# Design review: a minibinder for an Oceanobacillus competence protein

The target, a competence protein from Oceanobacillus or possibly one domain of it: MENVYLVSQKTKAILLNDSNYYRSVVIEADSQLYLTHKAEDIINHSCIIYGATLEGRRGAVKKILKSMSKLPIAISSRNGIYMFPTASNKNKDCVWLAYHHIKDYFVHNEKTYVVFRDETGIYVNASISTIDSQMKRTSEVIVQLNRSILFGSGQTRWWYGKDMED

The starting design, a 71-residue helical minibinder: DDEGFRALAVFAAAVLDLFKKDLTPEEVKELKSLMRKATKAYDKDPDSPEFAKRYNELRAYIQKVVKRLEQ

Modelled complex:
Amino acid sequence: MENVYLVSQKTKAILLNDSNYYRSVVIEADSQLYLTHKAEDIINHSCIIYGATLEGRRGAVKKILKSMSKLPIAISSRNGIYMFPTASNKNKDCVWLAYHHIKDYFVHNEKTYVVFRDETGIYVNASISTIDSQMKRTSEVIVQLNRSILFGSGQTRWWYGKDMED
Amino acid sequence: DDEGFRALAVFAAAVLDLFKKDLTPEEVKELKSLMRKATKAYDKDPDSPEFAKRYNELRAYIQKVVKRLEQ
């Protein structure tokens, strides 16, 4: 079985690639990696290694955000690894961005430029308001998923019982 | 404890982003300062007493801020 790239602390972004052989490009601190697996498969594999399927993680995020599309994913809450897409996965220009690597984002040359904490950056084909919304949605997920684990809230978490059952 | 630090740092960043309008300027300044100090100590030696001190200071301050926000 072929080894699939594992999203880690070093992973800044995953770009979709429409080649028949290289299906994704991963941006790390010092390198770009052309990979044979699709971005969503890399994300699902990483989610499984960190303890739950991508679909399971989507379920929790859907409840938190009350949204069905462009969901941020808590790949590993323990390691602080969260990624969000800039568009739907049908859009070949979709980029998955690692929340903790993002320093800033602004309009440059009529496009959205995302600056990472290492002062490198990429252009994304999404509006500045889309990136701002995705950052805020990811911040909400981080706060909701981690408040009780980090600071305790007694034996019953706020949303645990009734909100999770529907 | 270096496993908890990454989660705590991301949580602090998320609080700063999500509650920007609800945080006082002093809270923003202090959160950023504590985050910088803890990150520096972590990068130097995550097993050090200095890091343990900075981690606990950051965690305690975040907890104080979160409790105020929930009132």

The site centres on a helical stretch of the target running from Ser139 to Phe151, flanked by Gly80, Tyr82, Tyr99 and Gln9. Binder helix 1 lies along it, presenting Val10, Phe11, Ala14 and Leu18, with Arg6 and Asp17 as polar neighbours. Binder helix 3 meets target Arg147, Leu150 and Phe151 through Arg59, Ile62, Gln63, Val66 and Glu70.

Nothing here has been assayed: all structures and effects on binding are model predictions. Each trial is built on and compared with the working design, meaning the best so far. All replacements are in the binder.

## Helix 1 and the patch around target Leu150

Trial 1 combines p.Asp17Ser and p.Arg59Leu, and the predicted grip on the target loosens. Binder Ser17 keeps a hydrogen bond to target Ser139. On helix 3, however, Leu59 cannot form the arginine's hydrogen bond to the backbone of target Leu150, and it loses contact with Phe151. Binder Gln63 takes up a bond to that backbone, apparently without making good the loss. Either replacement could contribute, and the starting design stays.

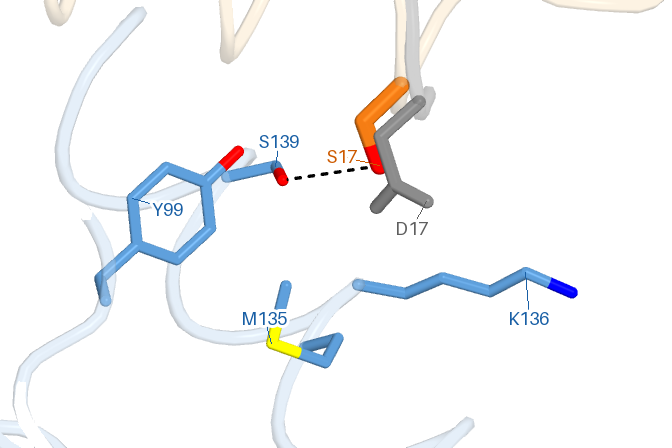
The p.Asp17Ser replacement near target Tyr99, Met135, Lys136 and Ser139, with the old side chain gray, the new one orange and target residues blue. Here and below, any dashes link polar atoms that lie close in one sampled model; the text goes by what most predictions agree on, which may be fewer bonds.

Trial 2 pairs p.Arg6Lys with p.Phe19Tyr, and there is reason to expect binding that is neither stronger nor weaker. Binder Lys6 keeps the positive charge and the contact with target Gln9, and also reaches Asn79. Tyr19, like the phenylalanine, only grazes target Val143. Elsewhere, binder Phe11 parts from target Arg147 and binder Ile62 from target Phe151. Neither replacement is kept.

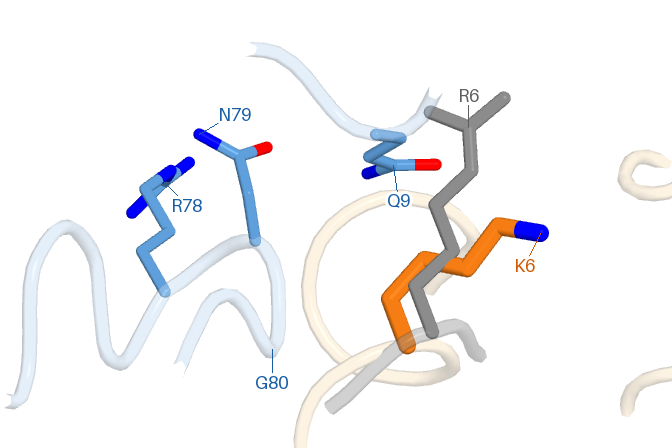
The p.Arg6Lys replacement beside target Gln9, Arg78, Asn79 and Gly80.

When p.Phe11Asn is introduced in trial 3, predicted binding declines. The binder's phenylalanine spans target Val143, Asn146, Arg147, Leu150 and Phe151, whereas the short, polar asparagine reaches only Asn146, with which it forms a hydrogen bond. The binder shifts, and its Arg59 loses the bond to the target backbone. A new hydrogen bond seems a poor exchange for covering this largely hydrophobic surface.

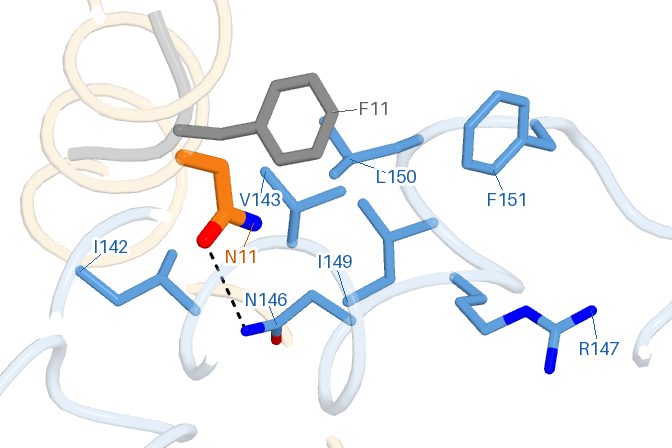
The p.Phe11Asn replacement among target Val143, Asn146, Arg147, Leu150 and Phe151.

If trial 4's p.Glu3Asp and p.Phe11His go ahead, the working design is predicted to remain the better binder by far. The variant cannot be placed reliably on the target, so its contacts are unknown. Binder Glu3 only brushes target Arg78, which makes position 11 the likelier cause: histidine keeps a ring but brings polar nitrogens into a hydrophobic patch. The pairing leaves that unproven.

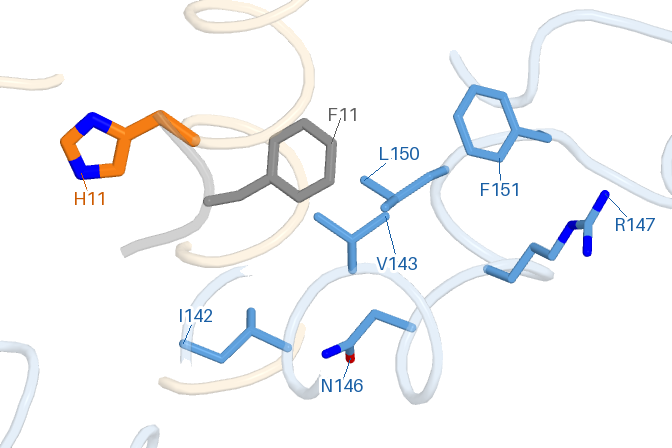
The p.Phe11His replacement with target Ile142, Val143, Asn146, Leu150 and Phe151.

Trial 5 makes p.Ala14Asp and p.Ile62Val, and the modelled grip loosens sharply. No dependable bound arrangement emerges. In the working design, binder Ala14 sits against target Ser139 and Ile142, where aspartate would add bulk and a charge that is costly to bury. Shortening binder Ile62 could also weaken its contact with target Phe151, so the two effects cannot be separated.

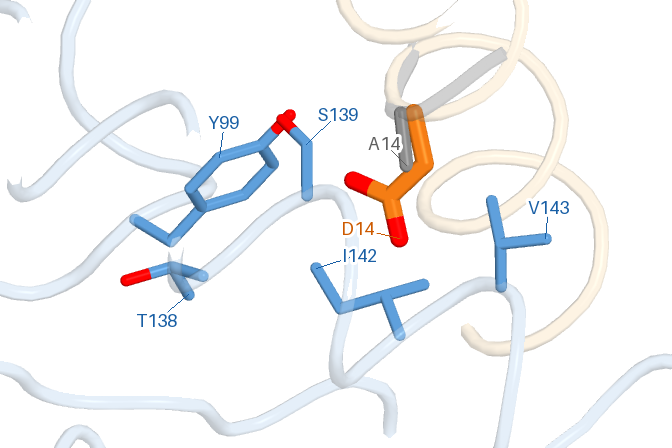
The p.Ala14Asp replacement, laid onto the earlier design's pose, near target Tyr99, Ser139, Ile142 and Val143.

Trial 6 tests p.Ala14Val alone, and there is reason to expect much weaker binding. Again the model finds no convincing placement. Valine is uncharged and only modestly larger than alanine, which suggests that there is very little room against target Ser139 and Ile142. Its branched side chain is also less suited to a helix.

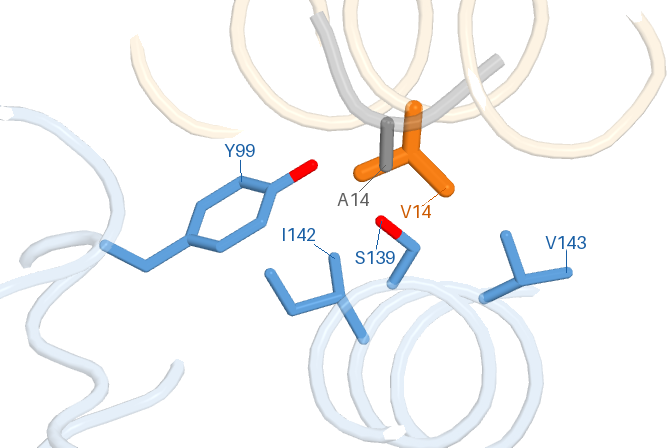
The p.Ala14Val replacement facing target Tyr99, Ser139, Ile142 and Val143.

When p.Arg59Gln enters in trial 7, computed binding declines. Glutamine can donate hydrogen bonds, but it is shorter than arginine and here only skims target Leu150. The backbone bond disappears, and binder positions 59 and 62 both lose target Phe151. Together with the leucine in trial 1, this suggests that arginine's reach helps seat helix 3.

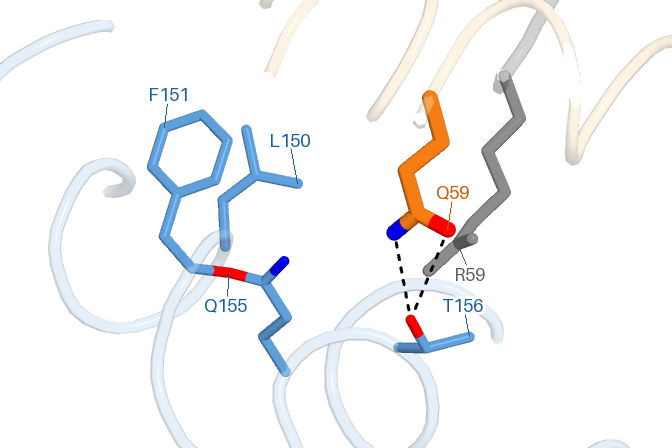
The p.Arg59Gln replacement near target Leu150, Phe151, Gln155 and Thr156.

If trial 8's p.Phe11Met and p.Tyr42Phe go ahead, the working design is expected to be about matched. Binder Met11 keeps target Val143, Asn146 and Leu150, giving up Arg147 and Phe151 while adding Ile142. Binder Arg59 and Gln63 gain bonds to the target backbone, and position 42, on helix 2, has no lasting target contact with either residue. A flexible hydrophobic chain appears able to stand in for the ring, but the starting design is retained.

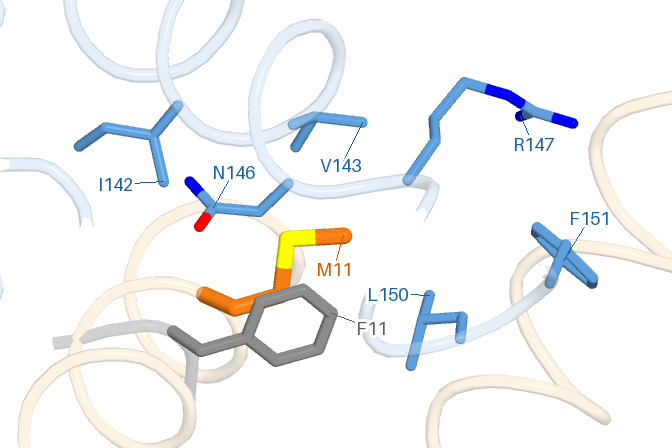
The p.Phe11Met replacement among target Ile142, Val143, Asn146, Arg147, Leu150 and Phe151.

## The ends of helix 1 and the interface rim

Trial 9 takes p.Phe19Tyr on its own, and the predicted grip tightens. Position 19 still has only glancing contact with target Val143, so its own contacts do not explain the gain. The binder shifts: its Ile62 and Gln63 settle against target Leu150, Gln63 bonding to the backbone, while its Phe11 and Ile62 leave target Phe151. The added hydroxyl may act indirectly, and p.Arg6Lys may have masked the benefit in trial 2. This variant becomes the working design.

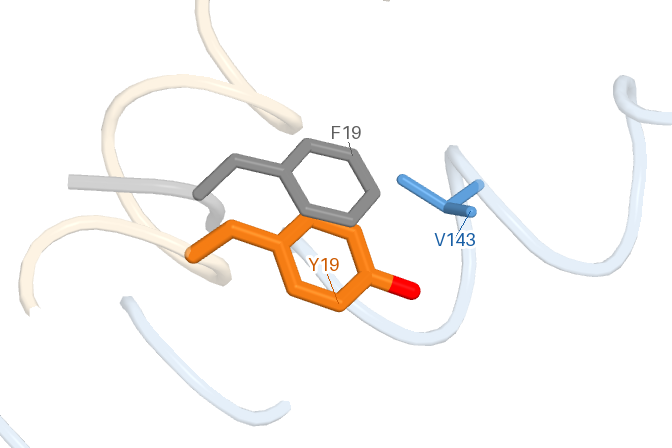
The p.Phe19Tyr replacement beside target Val143.

Trial 10 combines p.Val15Ala and p.Tyr55Phe, and there is reason to expect weaker binding. Position 15 stays marginal to target Val143. Binder Tyr55 rests against target Trp159 in the working design, a contact that phenylalanine does not sustain, and binder Leu18 loses target Ser139. Either the missing hydroxyl or reduced support from the smaller alanine could be responsible. Both are dropped.

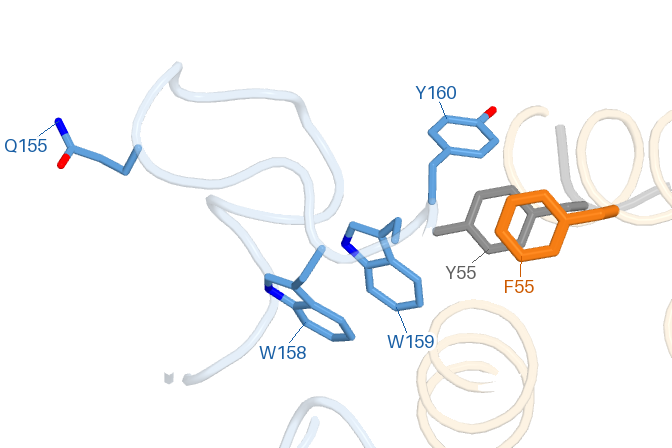
The p.Tyr55Phe replacement near target Gln155, Trp158, Trp159 and Tyr160.

When p.Arg6His and p.Ala7Arg are introduced in trial 11, predicted binding improves. Binder His6 keeps target Gln9 and adds Asn79. Where Ala7 hardly reached the target, Arg7 extends across Ser77, Arg78, Ile149 and Leu150 and hydrogen-bonds to Asn146. Its long aliphatic stem and polar tip suit such a mixed surface. The binder shifts again, its Phe11 and Arg59 regaining target Phe151 as its Ile62 and Gln63 leave Leu150. Arg7 shows the larger change in contacts, but the gain belongs to the pair, and both join Tyr19 in the working design.

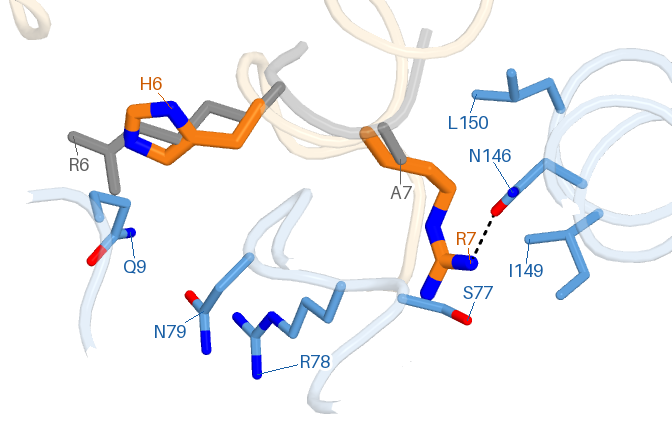
The p.Ala7Arg and p.Arg6His replacements with target Gln9, Ser77, Arg78, Asn79, Asn146, Ile149 and Leu150.

If p.Asp17Phe goes ahead in trial 12, the working design is predicted to be roughly equalled. In that design, binder Asp17 forms a salt bridge with target Lys136 and a hydrogen bond with Ser139. Phenylalanine gives up both and lies against target Tyr105, Met135 and Lys136 instead. Nonpolar contact plausibly compensates for the lost polar bonds, and Asp17 stays.

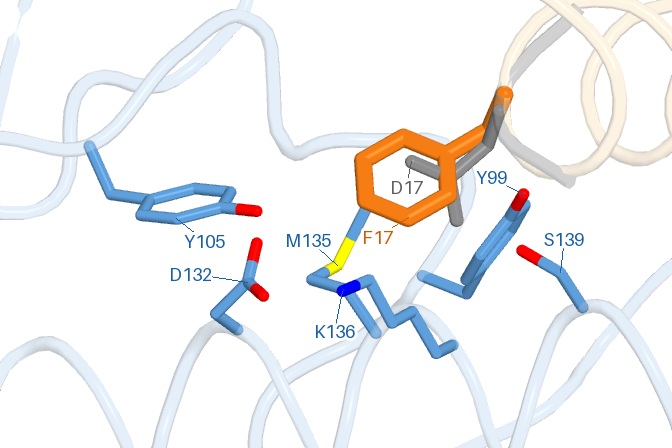
The p.Asp17Phe replacement near target Tyr105, Met135, Lys136 and Ser139.

Trial 13 makes p.Asp1Asn, and the modelled grip neither tightens nor loosens. The binder's terminal aspartate only brushes target Arg78, and the neutral asparagine makes no persistent contact. Binder Glu3 forms a salt bridge with Arg78 in this variant, with no net gain, as might be expected of a mobile chain end. The replacement is not kept.

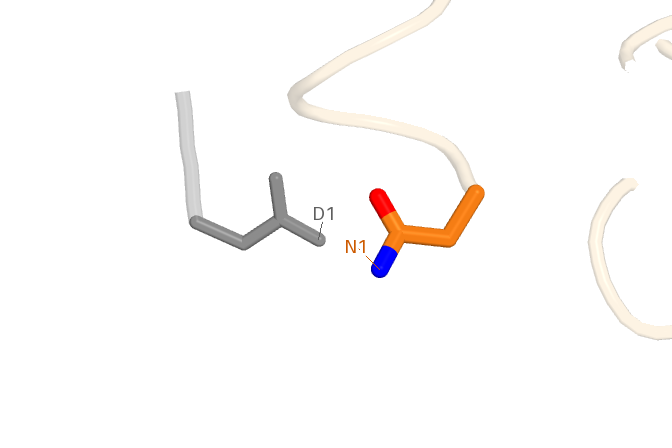
The p.Asp1Asn replacement, with the old binder laid onto the new pose and no target residue close enough to be drawn.

## The hydrophobic face and its polar borders

Trial 14 pairs p.Val10Thr with p.Ile62Leu, and there is reason to expect weaker binding. Threonine has nearly valine's shape, but it brings a hydroxyl against target Tyr82, Tyr99 and Ile142 and loses Gly80. Binder Leu62 contacts target Leu150 in place of Phe151, while binder Arg7 and Leu8 lose Leu150. Added polarity at position 10 and rearranged packing around position 62 are both plausible causes.

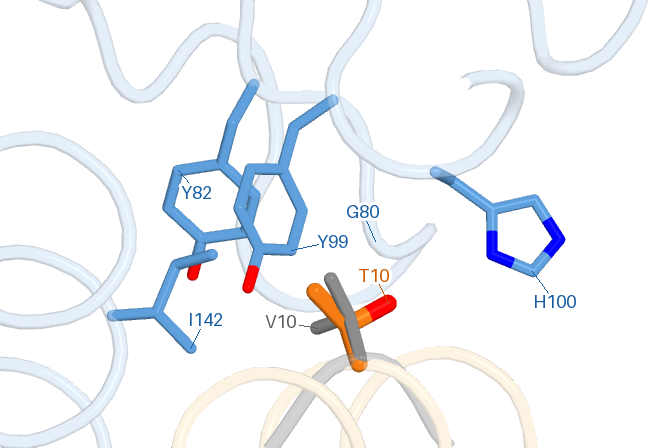
The p.Val10Thr replacement among target Gly80, Tyr82, Tyr99, His100 and Ile142.

When p.Phe11Leu and p.Asp17Phe are introduced in trial 15, predicted binding holds steady. Binder Leu11 covers target Ile142, Val143, Asn146 and Leu150, just as methionine did, and Phe17 repeats its contacts from trial 12. Since p.Asp17Phe is about neutral alone, leucine seems an adequate substitute at position 11. Binder Arg59 loses its backbone bond while gaining contact with target Ile149, so that bond appears dispensable in some settings. The working design is unchanged.

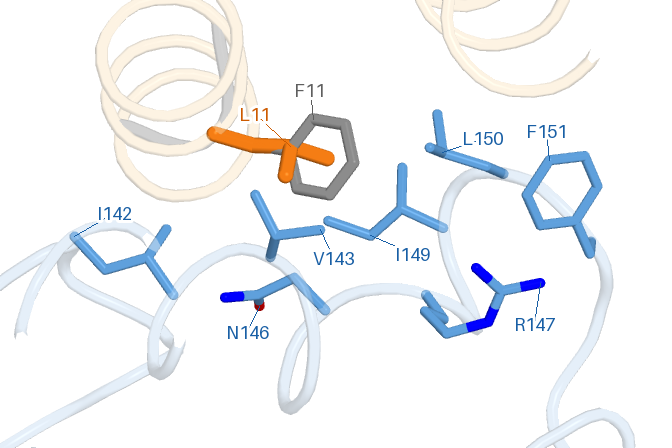
The p.Phe11Leu replacement among target Ile142, Val143, Asn146, Arg147, Leu150 and Phe151.

If trial 16's p.Glu3Gln and p.Ala14Ile go ahead, the working design is expected to remain much the better binder. The variant has no trustworthy position on the target. Binder Glu3 lies at the fringe, just reaching target Ile149 and Leu150, whereas Ala14 is pressed against target Ser139 and Ile142. Given the result with valine alone, crowding by the still larger isoleucine is the likely explanation.

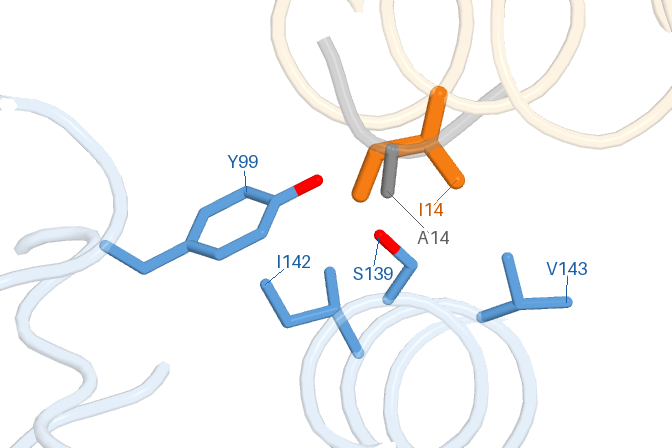
The p.Ala14Ile replacement facing target Tyr99, Ser139, Ile142 and Val143.

Trial 17 reverses a helix 3 charge with p.Lys67Glu, and the computed grip stays about the same. Binder Lys67 has no regular partner on the target, and the glutamate only just reaches target Arg147. The charges are complementary, but the contact is probably too slight to matter. Lys67 is retained.

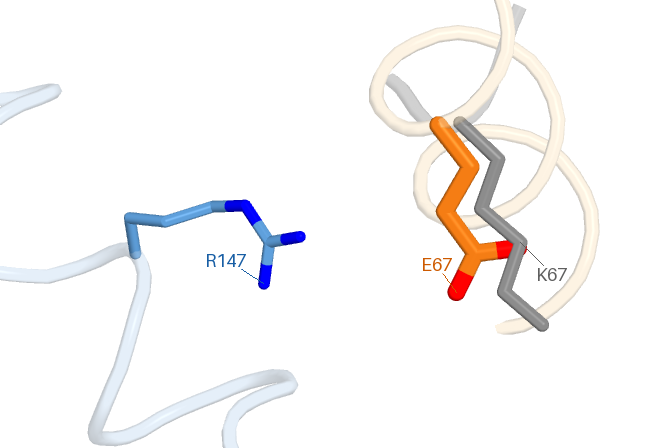
The p.Lys67Glu replacement near target Arg147.

Trial 18 combines p.Arg7Thr and p.Tyr19Leu, and there is reason to expect far weaker binding. Binder Thr7 hydrogen-bonds to the backbone of target Ser77 and Arg78 and still touches Asn146 and Leu150, but it loses Ile149 and the bond to Asn146. Leu19 gives up the faint contact with target Val143, and binder Val66 leaves target Arg147. This trial alone cannot divide the loss between the replacements.

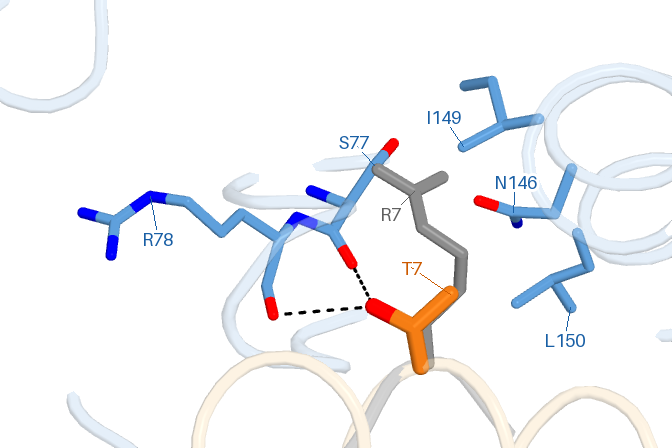
The p.Arg7Thr replacement, made together with p.Tyr19Leu, near target Ser77, Arg78, Asn146, Ile149 and Leu150.

When p.Arg7Thr is introduced alone in trial 19, predicted binding declines. Threonine bonds to the backbone of target Ser77 but again misses Ile149 and the hydrogen bond to Asn146, which supports a role for arginine's length and polar tip. The drop is smaller than in trial 18, implying that binder Tyr19 also matters despite its scant contact. Arg7 stays.

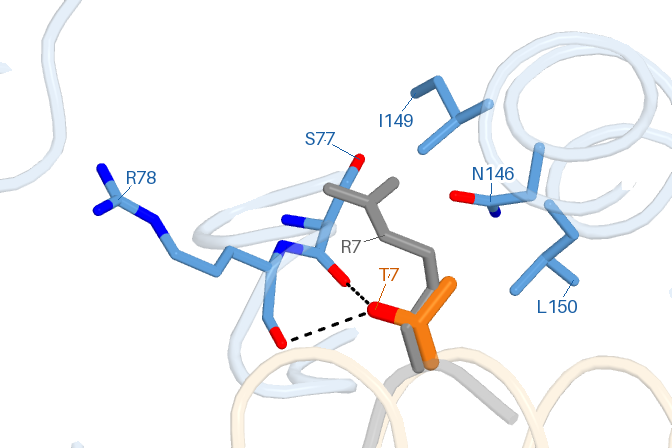
The p.Arg7Thr replacement alone, near target Ser77, Arg78, Asn146, Ile149 and Leu150.

## The interface as a whole

The best design comes from trial 11 and carries p.Arg6His, p.Ala7Arg and p.Phe19Tyr. It is predicted to bind far better than the starting design, and its interface is modelled with confidence.

Its sequence: DDEGFHRLAVFAAAVLDLYKKDLTPEEVKELKSLMRKATKAYDKDPDSPEFAKRYNELRAYIQKVVKRLEQ

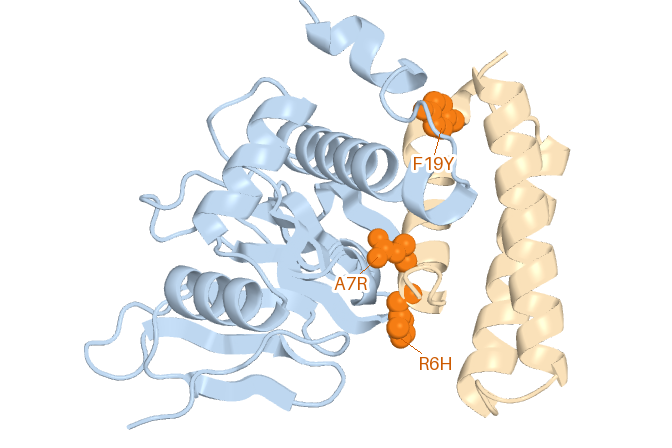
The whole final complex, with the target pale blue, the binder pale orange and the side chains that differ from the start as orange spheres.

The predictions favor a binder whose helix 1 fits closely along the target's helical stretch. Binder position 14 should stay as small as alanine against target Ser139 and Ile142. Position 11 wants a sizeable hydrophobic side chain over target Val143 and Leu150: phenylalanine serves, and methionine and leucine appear comparable. Position 7 favors a long arginine that crosses target Ile149 and Leu150 and bonds to Asn146, here accompanied by His6. Tyrosine is preferred at position 19, for reasons its contacts do not reveal.

On helix 3, the predictions favor Arg59 reaching target Leu150 and Phe151. Binder Val10, Tyr55, Val15 and Ile62 are sensible to keep, though each was changed only in a pair. Position 17 accepts aspartate or phenylalanine, and the charge changes tried at positions 1 and 67 make little difference. The changes to avoid are shorter side chains at positions 7 and 59, polar ones at position 11 and, above all, added bulk at position 14.